# Nanobody variants against a DUF3052 domain-containing protein

Target, a DUF3052 domain-containing protein: MDNILKKLRYGEQERIAVLNAPEDFHDRITGLLPDVQIDTEVNARYLYEFMIAFTPGSADVEKLGPACIQNLSDDGKLWLAYPKGSSRRYKTDINRDRGWETVEETGFRRVSQVAIDDDWSALRFRNTKHIKSAKQNN

Starting nanobody (VHH) binder, numbered sequentially along the chain: QLQLVESGGGLVQAGGSMRLSCAASGSGDFYASGWHRQAPGKQRELVAIIVKKYTYYDDSVKGRFTISRDNTKNTVYLQMNSLKVEDTAVYYCARLADVDNKSQLYWGQGTQVTVSS

This is the structural model for those sequences.
Amino acid sequence: MDNILKKLRYGEQERIAVLNAPEDFHDRITGLLPDVQIDTEVNARYLYEFMIAFTPGSADVEKLGPACIQNLSDDGKLWLAYPKGSSRRYKTDINRDRGWETVEETGFRRVSQVAIDDDWSALRFRNTKHIKSAKQNN
Amino acid sequence: QLQLVESGGGLVQAGGSMRLSCAASGSGDFYASGWHRQAPGKQRELVAIIVKKYTYYDDSVKGRFTISRDNTKNTVYLQMNSLKVEDTAVYYCARLADVDNKSQLYWGQGTQVTVSS
Repeated sequence: MDNILKKLRYGEQERIAVLNAPEDFHDRITGLLPDVQIDTEVNARYLYEFMIAFTPGSADVEKLGPACIQNLSDDGKLWLAYPKGSSRRYKTDINRDRGWETVEETGFRRVSQVAIDDDWSALRFRNTKHIKSAKQNN
Repeated sequence: QLQLVESGGGLVQAGGSMRLSCAASGSGDFYASGWHRQAPGKQRELVAIIVKKYTYYDDSVKGRFTISRDNTKNTVYLQMNSLKVEDTAVYYCARLADVDNKSQLYWGQGTQVTVSS
């Protein structure tokens, strides 16, 4: 499995959402997953087990966070990608620690971060019902 | 068995108002709800979402439509003001609930909204 797929905890889903992605990221994922249906818009009738949305600023978090959550399967993997502070191509009002309040107030919490490339990192969010010692004891 | 019952659609003149309702017929902890619409010959599109405290609206309806929720009645609403002919569509409620420790997505059967000029 390619390192980016392992980083994002891709689990062989047959249909995923990749929203608002840079063309090079979309092309990379499409090339790595030729037999997977990759939706660039949320299909309202489908619950995704894997979603990644690129949120260059806080307005994008407010739009794409709820849109993803509406169609996220139980404990599905939700990644929100944001520009790194070191990026020379993108400026943003969010970072690893700031700008996620709208998502977190829906009952999701950050649980991990990965680097995608020189310009982007991604945060994984989980429903808090899946985060606690009770879940770890299973 | 949990079902969604939509109501409130019909015929209205442009500039008028209408409220759609989406009630659940059973017990469910709905944590995300949304309204979608499908005009003749077009694909179904998202109109509004409510997730706990947060709302989102499509740009075409922002400022005119309001999504809300009454947890005591297990009902979600779409208040539609300043209606335009372009708002004519079948409106569908979609709600995501925890049922038996699984997230389940429920759809209403749709209600027609027709806006006449």

Every effect reported here rests on a computer model's assessment of the interface, so structures and outcomes alike are predicted rather than measured.

(1) Y54F removes the hydroxyl from Tyr54 in the binder's CDR2. The starting nanobody, which serves as the first working design, cannot be placed reliably on the target, so its contacts are unknown. The prediction flags Y54F for a possible affinity loss. The variant's placement is also uncertain, and although the hydroxyl may be useful, no partner can be assigned to it. Tyr54 stays.

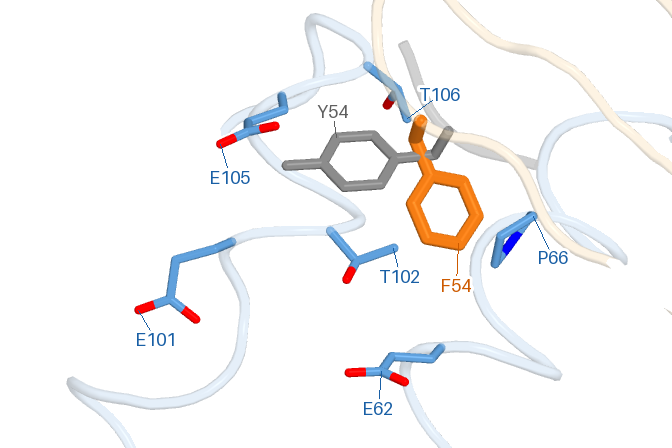
Y54F with target Glu62, Pro66, Thr102 and Thr106; close-ups show the old side chain in gray, the new one in orange and target residues in blue. Only one of the repeated predictions is pictured each time, with dashes for its possible hydrogen bonds; the text counts only contacts that most of the models share.

(2) Y56R replaces the aromatic ring of CDR2 Tyr56, whose partners are unresolved, with a flexible, positively charged side chain. The variant's predicted engagement with the target likely fades. No dependable pose emerges to show whether the lost ring or the added charge matters more, and the change is dropped.

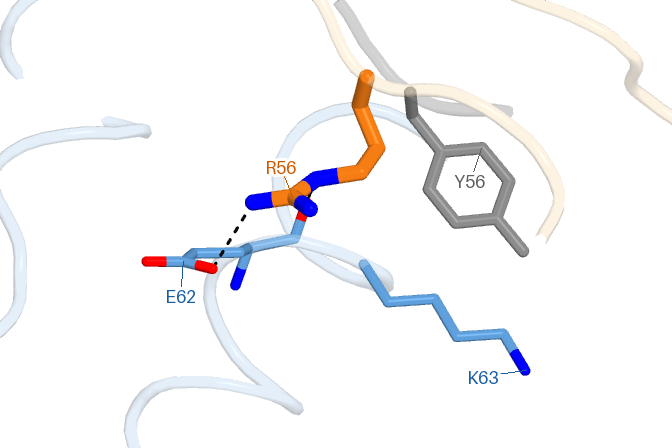
Y56R with target Glu62 and Lys63.

(3) D98P puts proline in place of CDR3 Asp98, which has no assignable contacts. Carrying D98P, the binder is predicted to interact with the target more weakly than the working design does. Proline both removes a negative charge and restricts the backbone, and the uncertain structure cannot separate these effects. Asp98 is retained.

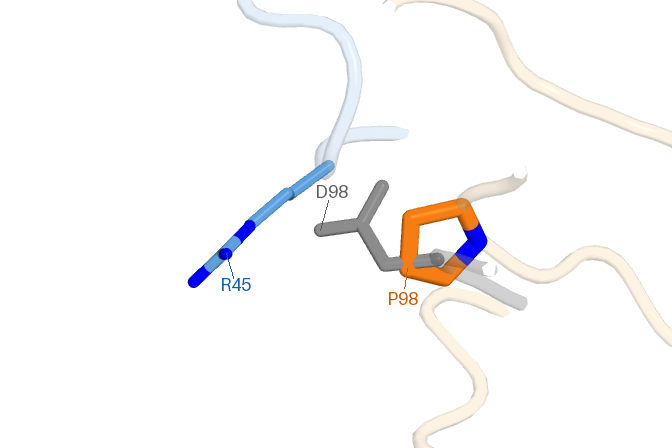
D98P with target Arg45, the old binder laid onto the new pose.

(4) V51A trims CDR2 Val51, also without known partners, to a methyl side chain. V51A is predicted to weaken binding. Loss of hydrophobic surface is a plausible cause, though there are no trustworthy contacts to confirm it. The working design keeps valine.

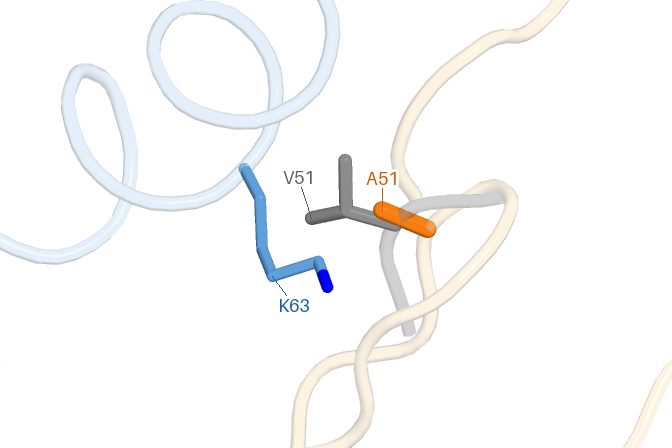
V51A with target Lys63, the old binder superimposed on the new pose.

(5) S33M swaps the small, polar Ser33 of CDR1, whose position against the target is undetermined, for a long nonpolar residue. The model flags a possible loss of affinity. The binding geometry remains unresolved and offers no explanation, and methionine is not carried forward.

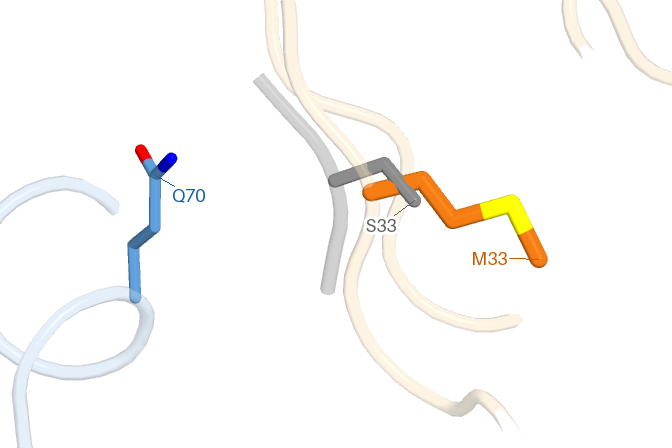
S33M with target Gln70.

(6) L105F enlarges CDR3 Leu105, whose contacts are likewise undefined, to an aromatic residue. Modelled engagement with the target likely diminishes. The variant has no settled pose, but since both residues are hydrophobic, the size or shape of the ring may be responsible. Leu105 stays.

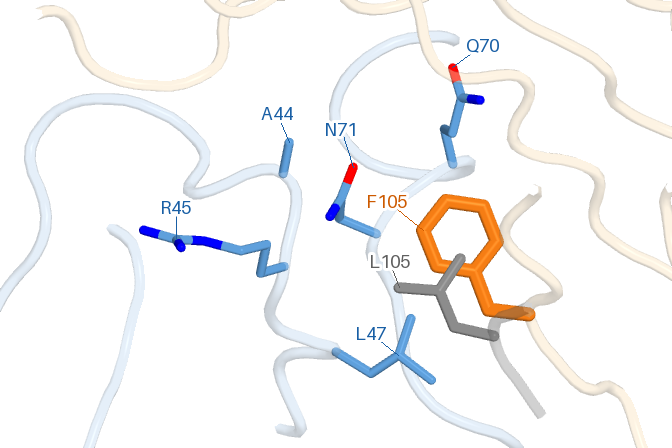
L105F with target Ala44, Arg45, Leu47, Gln70 and Asn71.

(7) S33D introduces a negative charge at binder Ser33, still without an identified partner. With this change, the computed interaction is weaker than that of the working design. Asp33 cannot be located with confidence against the target, so the cause is unclear, and the change is set aside.

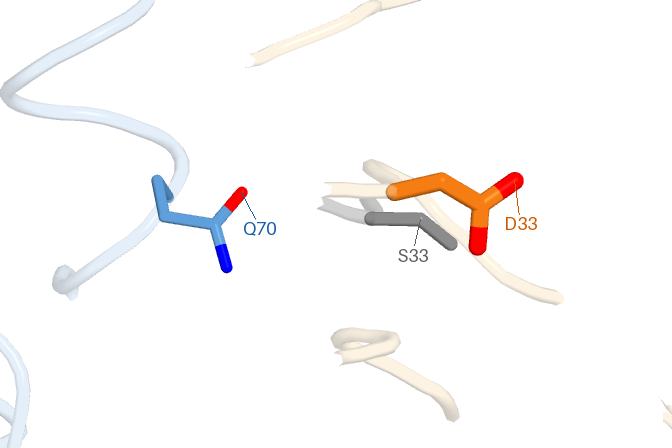
S33D with target Gln70.

(8) S33K places a positive charge at the same unmapped CDR1 serine. S33K is expected to weaken binding, and again no reliable pose results. Nonpolar, acidic and basic replacements all rank below serine, which suggests that their shared extra bulk is the problem. Ser33 is retained.

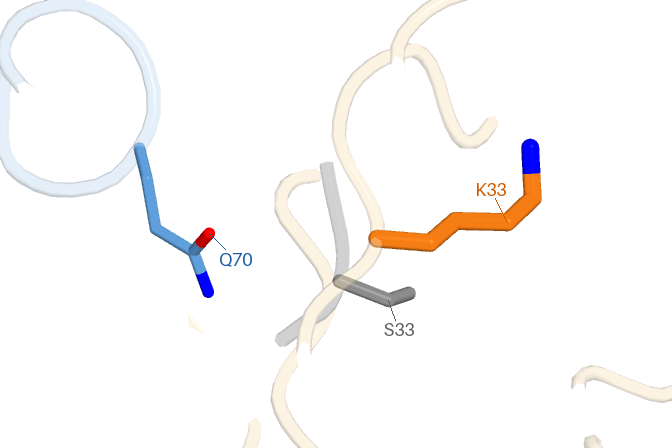
S33K with target Gln70.

(9) S103R replaces CDR3 Ser103, which has no established contacts, with arginine. The prediction flags this change as possibly neutral for affinity. The variant does adopt a defined pose, in which Arg103 lies against target Asp74 and forms a salt bridge with it, while also approaching the positive charge of target Lys129. Attraction and repulsion may roughly cancel. The working design is unchanged.

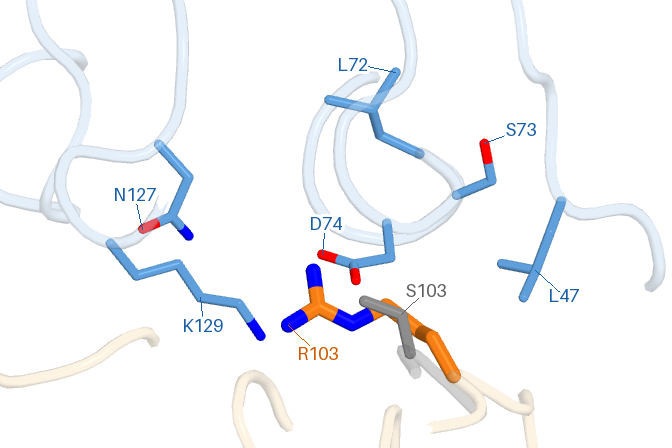
S103R with target Leu47, Leu72, Ser73, Asp74, Asn127 and Lys129.

(10) N101G removes the side chain of CDR3 Asn101, whose target contacts are unknown. The variant's predicted engagement with the target likely intensifies. The binder now has a well-defined placement, although Gly101 only grazes target Asp74. So slight a contact does not explain the gain; glycine may instead allow a backbone turn that helps the rest of CDR3 settle. The N101G variant becomes the working design.

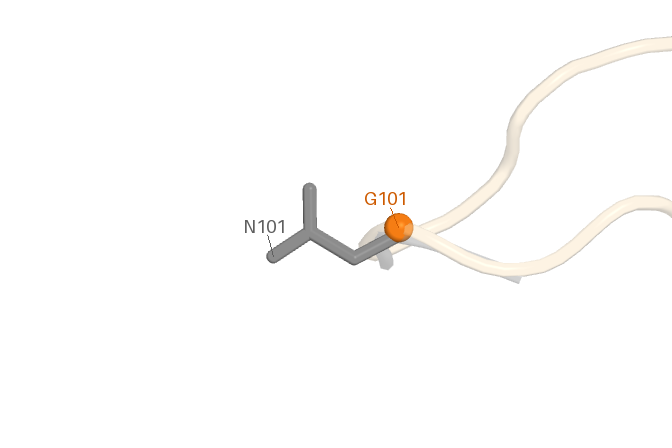
N101G, with no target residue near enough to be drawn.

(11) G34N adds an amide side chain at CDR1 Gly34, whose backbone hydrogen-bonds to target Gln70. Carrying G34N, the binder forms a far weaker predicted interaction than the working design does. It also loses its defined placement. With the backbone so close to the target, there is probably little room for asparagine. Gly34 stays.

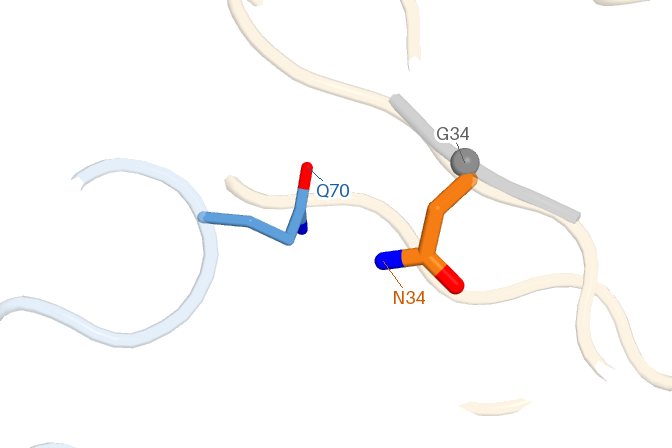
G34N with target Gln70.

(12) Y56F removes the hydroxyl from CDR2 Tyr56, which rests against the target's helical residues Glu62, Lys63 and Pro66. Y56F has essentially no effect on predicted binding. Phe56 keeps only the contact with Lys63, suggesting that the hydroxyl adds little and that a ring against the lysine's hydrocarbon stem may suffice. That reading also fits the loss with Y56R. The working design keeps Tyr56.

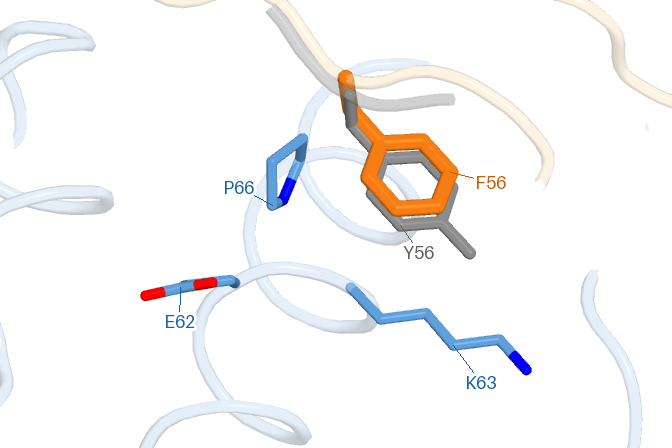
Y56F with target Glu62, Lys63 and Pro66.

(13) R95M substitutes uncharged methionine for CDR3 Arg95, which makes only marginal contact with target Gln70. The model flags a possible affinity loss, and a large one. The variant can no longer be positioned reliably. The old contact is too slight to account for this, so arginine may instead support the conformation of the binder's own loop. Arg95 is retained.

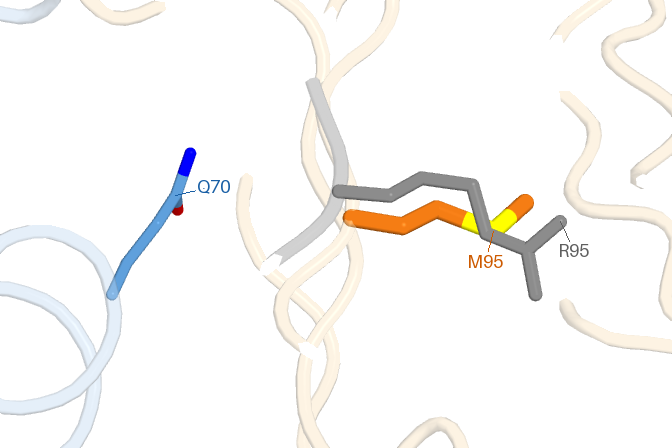
R95M with target Gln70.

(14) S103R is now applied to the design containing Gly101, in which binder Ser103 sits against target Asp74. Predicted engagement likely fades sharply, and the pose becomes uncertain. The loop arrangement that accompanies Gly101 may leave too little space for arginine, or push it toward target Lys129. A change that is neutral in one background can thus be costly in another. Ser103 stays.

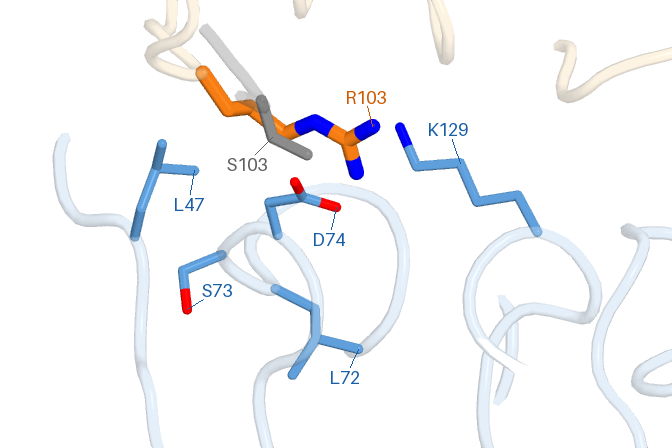
S103R with target Leu47, Leu72, Ser73, Asp74 and Lys129.

(15) Y54T shortens CDR2 Tyr54, which hydrogen-bonds to the backbone of target Glu62 and lies against target Pro66, Thr102 and Thr106. Carrying Y54T, the binder is predicted to form a far stronger interaction than the working design does. Thr54 hydrogen-bonds to the backbone of target Thr102 and stays in contact with Thr102 and Thr106. Elsewhere, binder Ala32 gains packing with target Gln70, and binder Ile49 with target Ala67. Binder Gly34 loses its hydrogen bond to Gln70, and binder Tyr56 its contact with Glu62. The smaller residue probably lets the binder reseat against the target helices while still offering a hydroxyl, whereas Y54F keeps the bulk and gives up the hydroxyl. Y54T joins N101G in the working design.

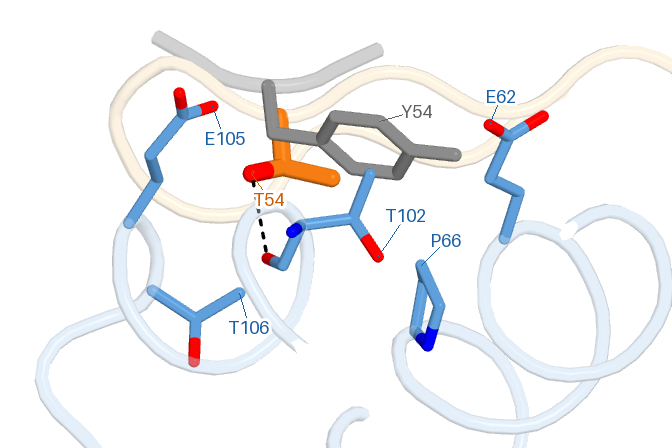
Y54T with target Glu62, Pro66, Thr102, Glu105 and Thr106.

(16) K102Y exchanges CDR3 Lys102, which just brushes target Asp74, for a neutral aromatic residue. K102Y is predicted to weaken binding greatly. Tyr102 finds no consistent partner on the target, and binder Asp98 now lies close to the similarly charged Asp74. The lysine may therefore help balance these acidic groups or hold the loop so that they stay apart. Lys102 is retained.

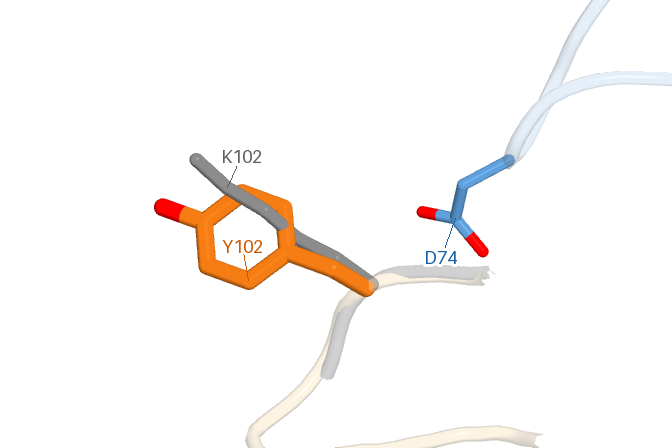
K102Y with target Asp74.

(17) Y31I replaces CDR1 Tyr31, in light contact with target Leu72, with a smaller, branched hydrophobic residue. The prediction flags a possible affinity gain. Ile31 only skims target Ile69 and Asn127, so direct contacts explain little, though a compact side chain may fit more easily at this edge of the site. Y31I is carried forward.

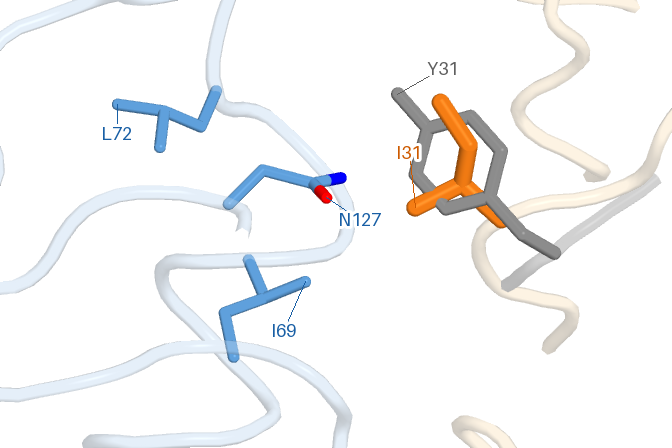
Y31I with target Ile69, Leu72 and Asn127.

The best design overall combines Y31I, Y54T and N101G. It ranks far above the starting nanobody in predicted binding, and its interface is modelled with confidence.

Final sequence: QLQLVESGGGLVQAGGSMRLSCAASGSGDFIASGWHRQAPGKQRELVAIIVKKTTYYDDSVKGRFTISRDNTKNTVYLQMNSLKVEDTAVYYCARLADVDGKSQLYWGQGTQVTVSS

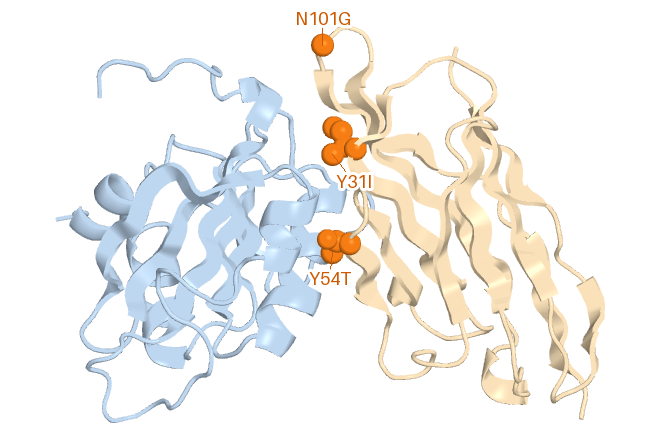
The whole final complex, with the target in pale blue, the binder in pale orange and the side chains that differ from the start as orange spheres.

On the target's helical surface, the predictions favor compact side chains, chiefly from the binder's CDR2. Ile49 covers target Pro66 and Ala67, Val51 meets target Ile69 and Thr106, and Lys52 lies along target Thr106 and the adjoining Gly107. Binder position 54 does best with a short hydroxyl-bearing residue, threonine, that reaches the backbone of target Thr102. Position 56 accepts either tyrosine or phenylalanine against target Lys63. Target Gln70 is held by packing from binder Ala32 and Leu96 and by a hydrogen bond with the backbone of binder Ala94.

Against the target's loops, the favored design combines hydrophobic packing with carefully placed charge. Binder Leu96 and Leu105 meet target Leu47, while framework His36 and Trp107 cover target Ala44. Leu105 and Trp107 also rest against target Arg45, which has a potentially repulsive neighbor in binder Arg44, a position left untested. Binder Asp98 forms a salt bridge with target Lys129, and the small binder Ser103 fits against target Asp74.

The predictions also favor Ile31, Arg95, Gly101 and Lys102 in the binder, even though these residues make little direct contact. They argue against larger residues at positions 33 and 34, aromatic rings at 54 and 105, alanine at 51, arginine at 56 and proline at 98, although many of these comparisons come from designs with uncertain poses. The changes most clearly to avoid, all assessed with Gly101 in place, are G34N, S103R, and the charge-removing R95M and K102Y.